User: The target is a Nudix hydrolase domain-containing protein from Pseudomonadota.

Target sequence: MHNQAICEAHPASQGEREVVAAILTHLGRVGLFRRSARVTGDVGYWHCITGFLPVAADPLKHAILEIWEETNIAESRLELSKRTILDLKSEDGKLWRVHAFHFQSQVDAVHLNWENDACCWVQVEQIGALATVSWFEKVLEALLVI

Starting minibinder: QKSLVMTLRDPGINVTLRDGPPVLTRRFATEGRSAEEVKAELEAYAAKLGEEHRAMMEELIPVIIGELEEENAQ

The predicted pose of the binder on its target:
């Protein structure tokens, strides 16, 4: 790689930020997860299953991996219902490409890892009773027919 | 880390606590009881928990009772 020839086009320093966001439902209830004190940003706010998308990773496979790691729900228990891509702007002006997925889960039993410290399964109408991350409603509306 | 999962699972509410192994699940019966009776029992249980689990549970009680009230209105 020629250092001087590509300094202005260095992809890693100015690349688009990509994440997966997976909303899980079980028997019509949405799984909500509270961010633990061990995560960076929005500690104690409720969201879905999220993670950074590694370079060249398949977004669907990565979403399934994040679900397994954070909830212990296996791929065999999941059915993809919808996927879409959202381009969202964070409060600091950075642009994020969100690979959003809705999975129906055969189970609501979860085993949380370190990233989330609470979980509940609620009807959409009850979500407003919880403090969610700022982008959550946009992802929810894009994935669920309400 | 400590965690708490709370779900409405007919005919009850499951509260699952984790602070390393083992995992503890307590069921709160809802059949034949008012939402107010169930709420009082949940609050009494939450008051016996350590600070972190209590805070988690207290945040979720109004939400899960709202779920129960919606089901009872059916």
């Amino acid at each position: 790689m020629h250092n001087q020839a590509i300094c202005e086009a260095h992809p890693a320093s100015q690349g688009e930020r990509e994440v997966v966001a997976a909303i899980l439902t079980h028997l019509g209830r949405v799984g909500l997860f509270r961010r633990s004190a061990r995560v960076t940003g929005d500690v104690g706010y409720w969201h879905c299953i999220t993670g950074f998308l590694p370079v060249a990773a398949d977004p669907l496979k990565h979403a399934i991996l994040e679900i397994w790691e954070e909830t212990n729900i296996a791929e065999s228990r999941l059915e993809l219902s919808k996927r879409t891509i959202l381009d969202l702007k964070s409060e600091d002006g950075k642009l994020w490409r969100v690979h959003a997925f809705h999975f129906q889960s055969q189970v609501d039993a979860v085993h949380l890892n370190w990233e989330n410290d609470a979980c509940c399964w609620v009807q959409v109408e009850q979500i407003g009773a919880l403090a969610t991350v700022s982008w959550f409603e946009k992802v929810l509306e894009a994935l669920l027919v309400i | 880390q400590k965690s708490l999962v709370m779900t409405l699972r007919d005919p009850g509410i499951n509260v699952t606590l984790r602070d390393g192994p083992p995992v503890l699940t307590r069921r709160f019966a809802t059949e034949g009881r008012s939402a107010e009776e169930v709420k009082a029992e949940l609050e009494a249980y939450a008051a016996k928990l350590g600070e972190e689990h209590r805070a988690m549970m207290e945040e979720l009680i109004p939400v899960i009772i709202g779920e129960l009230e919606e089901e009872n209105a059916q």

All structures and changes in binding here are computed, not measured.

Characterise the effect of the binder substitution S3->W on binding to the target.

Reply: Favourable: predicted binding improves greatly. S3, in the binder's first strand, touches only target D117. Tryptophan keeps that contact, reaches target H111 and L112, and hydrogen-bonds to the L112 backbone. Its broad ring probably covers surface that serine leaves exposed, outweighing the loss of binder Q1's hydrogen bonds to the target's W114 and N116 backbone. This variant becomes the parent.

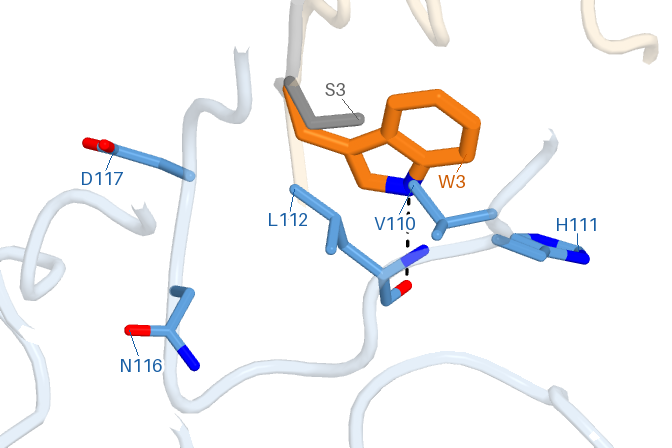
S3->W beside target H111, L112 and D117, with the old side chain gray, the new one orange and target residues blue. The close-ups each come from a single predicted structure, whose polar contacts are dashed; a bond that most other predictions lack is treated as absent in the text.

User: Will L8->D/V23->I/E70->H let the binder engage the target more strongly?

Reply: No, it is predicted to bind far less strongly. The original residues only graze the target. In the variant the binder sits differently: I23, in a loop, meets target D108 and pairs with the W121 backbone, while D8 and H70 find no lasting partner. The shift cannot be traced to any one substitution, and the parent stays.

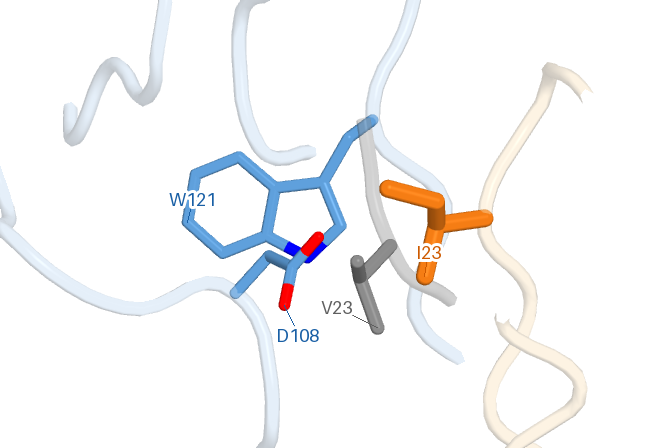
V23->I near target D108 and W121, with the old binder laid onto the new pose.

User: Is the L4->K/V5->D/L8->T variant going to bind the target worse?

Reply: Yes, far worse in the prediction. In the parent, binder L4 pairs through its backbone with target D117 and C119, and V5 rests against target V110, L112 and C119. The variant docks differently, with K4 forming a salt bridge to target E125 and D5 and T8 out of contact. Burying aspartate against a hydrophobic patch would be costly, which may explain the move.

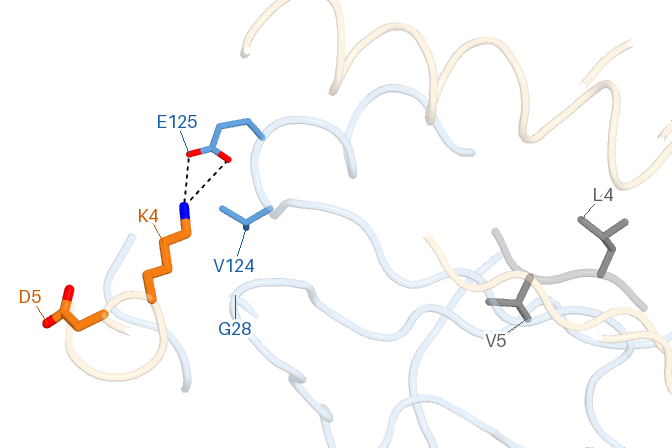
L4->K/V5->D with target G28, V124 and E125, the old binder laid onto the new pose.

User: Up, down, or flat: how does L8->M/R9->K/E67->L affect binding?

Reply: Down, by a large predicted margin. K9 keeps the salt bridge to target D108, and M8 gains contact with target R29. In the binder's second helix, L67 still touches target Q123 and Q126 but gives up glutamate's salt bridge to R29 and hydrogen bond to the Q123 backbone. Binder E59 also loses target W46 and L130. The missing polar bonds may contribute, though no substitution is isolated.

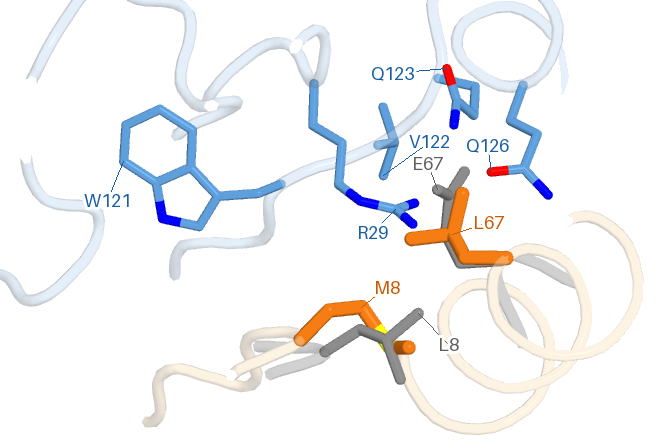
L8->M/E67->L around target R29, V122, Q123 and Q126.

User: Is binding preserved, improved, or reduced following E59->R/L60->F/E71->L?

Reply: Sharply reduced, according to the prediction. The variant has no reliable placement on the target, so only the old contacts offer clues. Binder E59 forms a salt bridge with target R34 and a hydrogen bond with W46, L60 fits against target W46 and C120, and E71 just brushes target R29. Arginine might repel R34, and phenylalanine might crowd the space leucine fills.

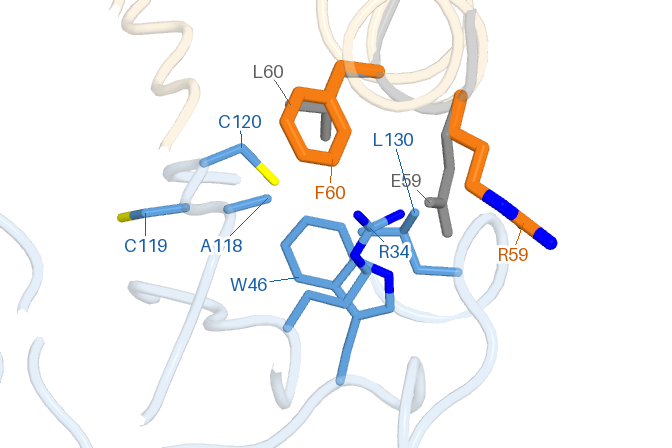
E59->R/L60->F near target R34, W46 and C120, with the variant laid onto the parent's pose.

User: Explain what E71->R does to binding.

Reply: It impairs predicted binding. E71, near the end of the binder's second helix, makes only marginal contact with target R29, but their charges are complementary. Arginine puts a positive charge there instead, so repulsion is the likely cause. Farther away, binder V5 also loses contact with target L112.

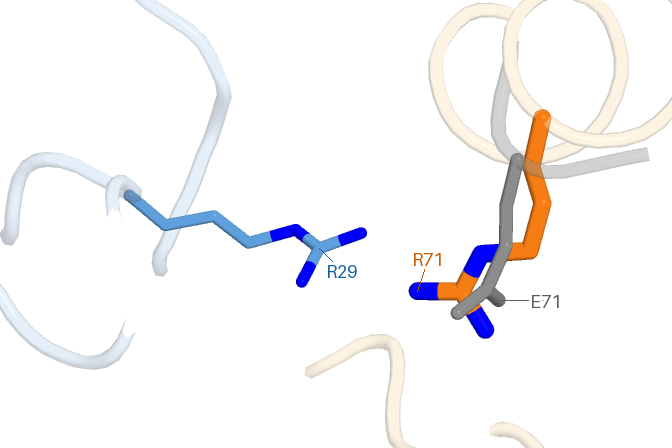
E71->R next to target R29.

User: Characterise the effect of V5->T/H53->F.

Reply: Unfavourable: computed binding suffers badly. Binder position 53 stays clear of the target with either residue, while T5 loses valine's contacts with target V110, L112 and C119. Threonine is close to valine in shape but replaces a methyl with a hydroxyl, suggesting that this patch needs a nonpolar partner. An indirect effect of F53 remains possible.

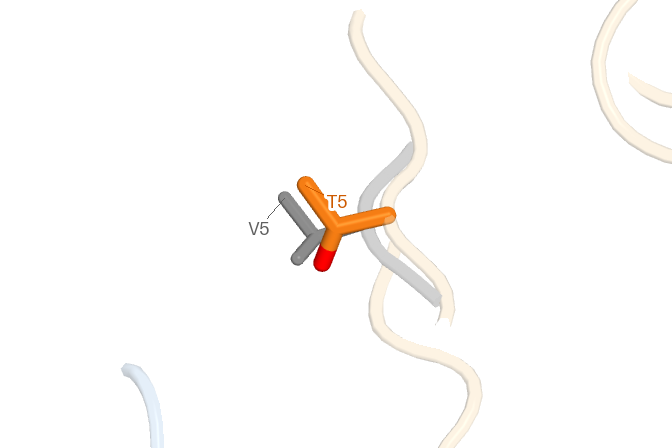
V5->T with the old binder laid onto the new pose and no target residue close enough to be drawn.

User: Will Q1->N/G12->A let the binder engage the target more strongly?

Reply: Yes, the prediction is for stronger binding, and this variant becomes the parent. N1 hydrogen-bonds to target R38 and lies against W114, just as Q1 does in the previous parent. Position 12, in the binder's second strand, stays off the target. Binder V23 gains contact with target H111, but the contacts do not clearly explain the improvement.

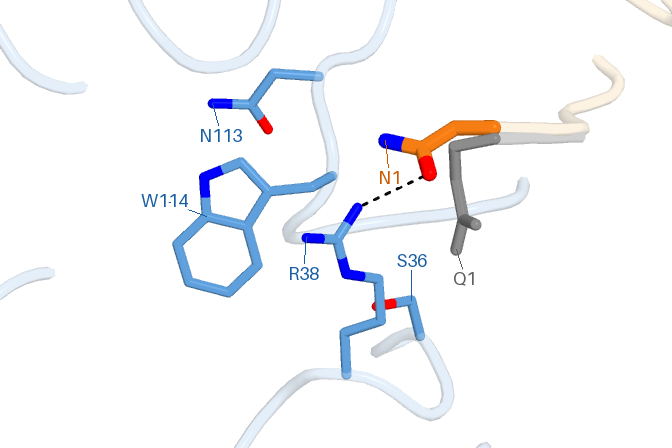
Q1->N beside target R38, N113 and W114.

User: Is the W3->S/T25->V variant going to bind worse?

Reply: Yes, it is expected to bind much worse. Serine retains only target D117, surrendering tryptophan's contacts with H111 and L112, including the hydrogen bond. Binder N1 also slips off target W114. Position 25 has no lasting contact either way, so removing the ring is the likelier cause, consistent with the earlier gain from S3->W alone.

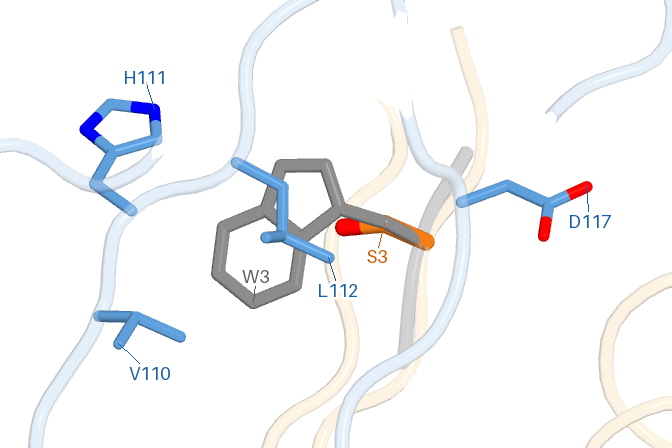
W3->S with target V110, H111, L112 and D117.

User: Up, down, or flat for W3->S/T7->V/E67->Q?

Reply: Down, in the model. S3 again loses target H111 and L112, and V7 loosens threonine's contact with target D108 and W121. Q67 keeps the hydrogen bond to the target's Q123 backbone but lacks the salt bridge to R29. Binder L8 and E70 gain hydrogen bonds to target R29 and Q126, respectively. Losing tryptophan could account for the decline, so this says little about Q67 itself.

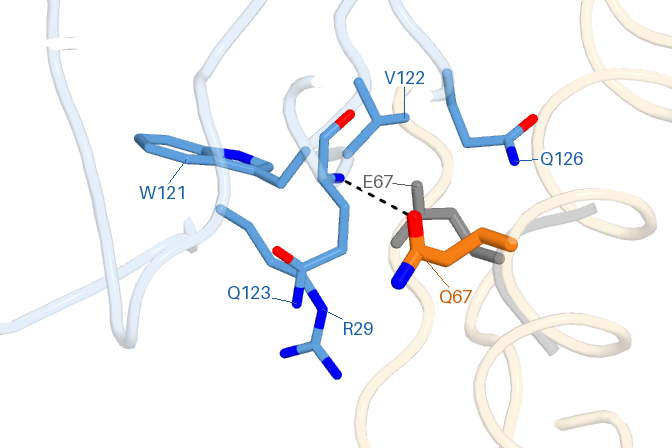
E67->Q among target R29, W121, Q123 and Q126.

User: Is binding preserved, improved, or reduced following P11->G/M56->T/E67->Q?

Reply: Improved, as predicted here, so all these substitutions pass into the new parent. In the second helix, T56 trades methionine's contact with target D117 for a hydrogen bond to target R34. Q67 gives up the salt bridge but still lies against target R29, and it hydrogen-bonds to Q126 and the W121 backbone. An amide can both donate and accept hydrogen bonds, which may suit this site. Position 11, in a loop, stays off the target. The credit cannot be divided among them.

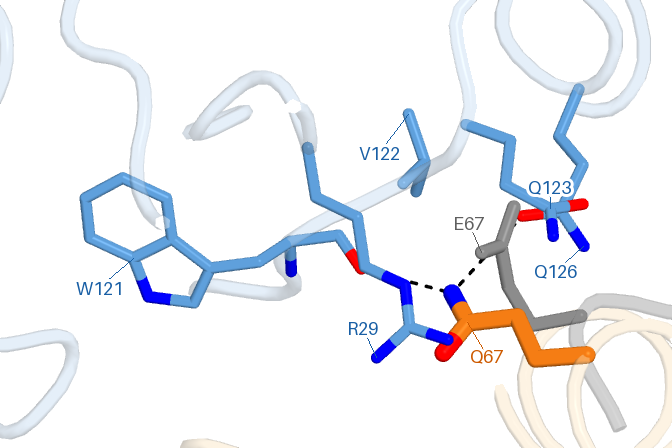
E67->Q with target R29, W121, V122, Q123 and Q126.

User: Explain what M6->F/V63->E/E71->F does to binding.

Reply: It severely impairs modelled binding. F6 keeps the backbone pairing with target C119. Binder V63 nestles against target V122 and L130, whereas E63 only skims the surface, and F71 loses the salt bridge that E71 makes with target R29 in this parent. Binder E59 and L60 also lose L130. Both a charge at a hydrophobic spot and the broken salt bridge are plausible causes.

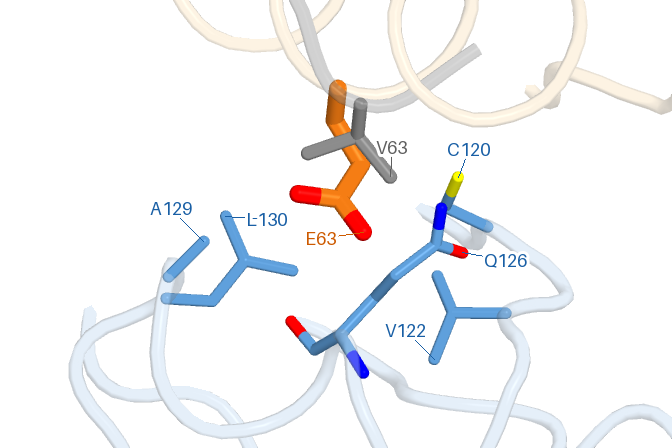
V63->E near target V122, Q126, A129 and L130.

User: Characterise the effect of N1->Q/W3->S.

Reply: Unfavourable: predicted binding weakens. Q1 exchanges the hydrogen bond to target R38 for bonds to the target's N113 and N116 backbone. S3 touches target L112 and D117 but lacks tryptophan's H111 contact and hydrogen bond to L112. Binder R18 moves against H111, yet the new contacts apparently do not make up for the ring.

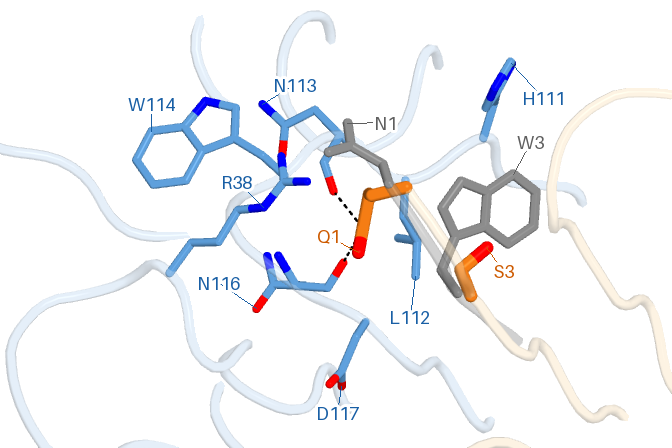
N1->Q/W3->S around target R38, H111, L112, W114 and D117.

User: Will V63->P/Q67->A/E70->L let the binder engage the target more strongly?

Reply: No, about as strongly by prediction, and the parent is kept. P63 touches target A129 and L130, while A67 takes over contact with V122 and bonds through its backbone to Q123. Glutamine's hydrogen bonds to target W121 and Q126 disappear, but L70 now lies against target Q123 and E125. Gains and losses may cancel, and Q67 is evidently replaceable in this combination.

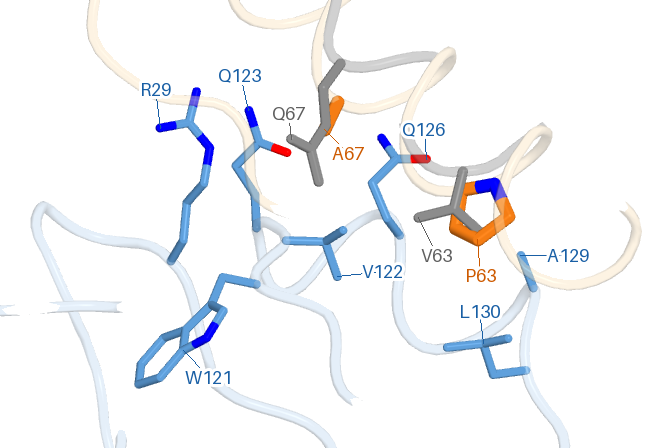
V63->P/Q67->A with target V122, Q123, Q126, A129 and L130.

User: Is the V63->F variant going to bind worse?

Reply: Yes, the computed loss is large. Phenylalanine touches target Q126, A129 and L130 but loses valine's contact with V122. Its neighbours suffer too: binder E59 and L60 lose target L130, and Q67 no longer lies against Q126. The ring is probably too bulky for the helix to seat closely. With proline tolerated in the previous variant, this position seems to suit a compact nonpolar residue.

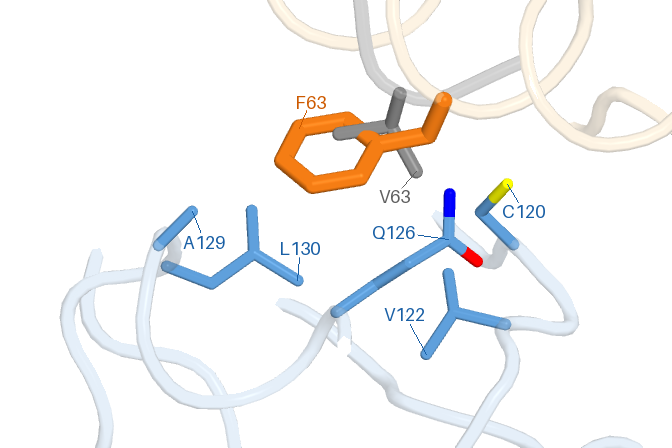
V63->F beside target V122, Q126, A129 and L130.

User: Up, down, or flat for W3->S/Q67->E?

Reply: Predicted binding goes down. E67 restores the salt bridge to target R29 and the hydrogen bond to the Q123 backbone, at the expense of glutamine's bonds to W121 and Q126. S3 again lacks the H111 contact and L112 hydrogen bond. Every variant carrying W3->S falls behind its parent, so glutamate need not be responsible.

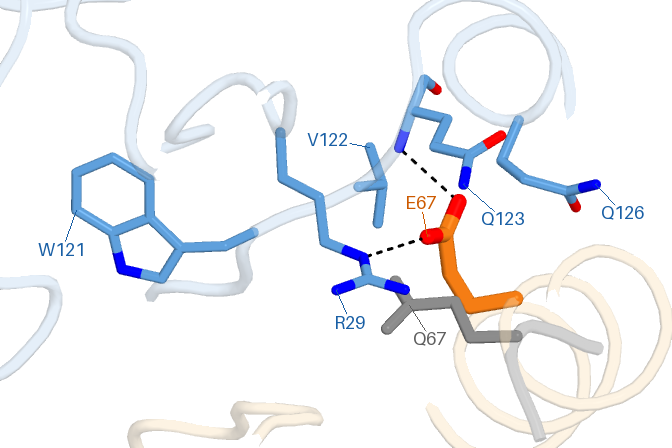
Q67->E among target R29, W121, Q123 and Q126.

User: Is binding preserved, improved, or reduced following L4->I/Q67->N?

Reply: Reduced, in the prediction. I4 keeps the backbone pairing with target D117 and C119. N67 hydrogen-bonds to the target's W121 and Q123 backbone and touches V122, but loses R29 and Q126. Binder V63 loses its bond to Q126, and binder E70 comes close to the like-charged target E125. The shorter amide may fit less well, although I4 could contribute.

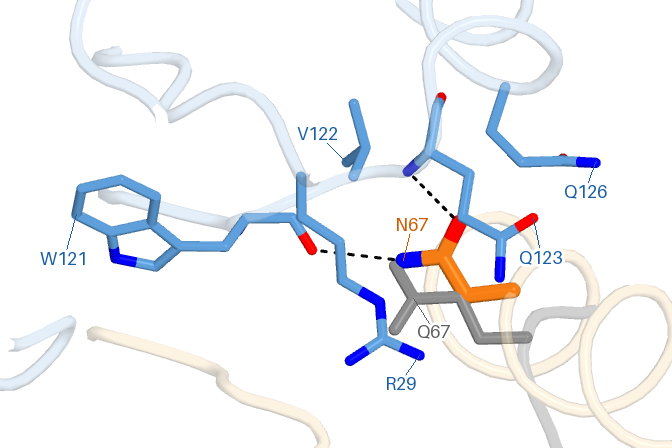
Q67->N with target R29, W121, V122, Q123 and Q126.

User: Which design is best overall, and what does this target want from a binder?

Reply: The best carries Q1->N/S3->W/P11->G/G12->A/M56->T/E67->Q. It is predicted to bind far better than the starting design, with a confidently modelled interface.

Final sequence: NKWLVMTLRDGAINVTLRDGPPVLTRRFATEGRSAEEVKAELEAYAAKLGEEHRATMEELIPVIIGQLEEENAQ

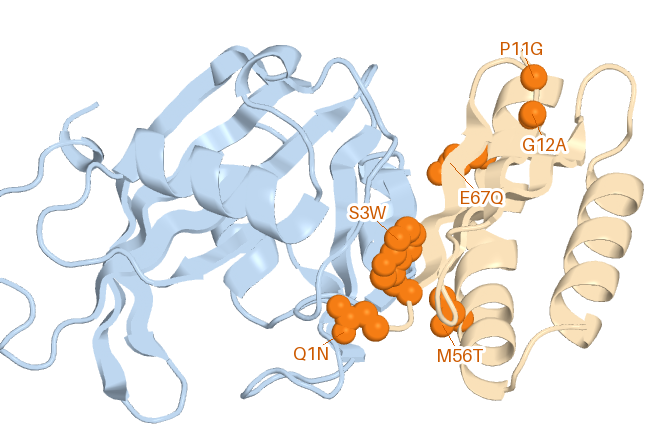
The final complex, with the target pale blue, the binder pale orange and side chains that differ from the start as orange spheres.

The predictions favour a binder strand paired with the target's strand, with a helix alongside. On the strand, the backbones of L4 and M6 supply the pairing at target D117 and C119. The clearest gain is tryptophan at position 3, covering target H111 and L112. Position 5 appears to need a nonpolar side chain for target V110, L112 and C119. At either side, N1 meets target R38 and W114, and R9 pairs with target D108.

On the helix, the favoured design offers target R34 a hydroxyl at position 56 and an acid at 59, with L60 against target W46, C120 and L130. Position 63 favours a compact hydrophobic residue beside target V122 and L130. Glutamine suits 67, near target W121 and Q126, without being essential, and an acid at 71 complements target R29.

The predictions argue most directly against serine at 3, a bulky ring at 63 and a positive charge at 71. Polar residues at 5, a charge at 63 and replacing E59 and L60 also look risky, though that evidence comes only from combined substitutions.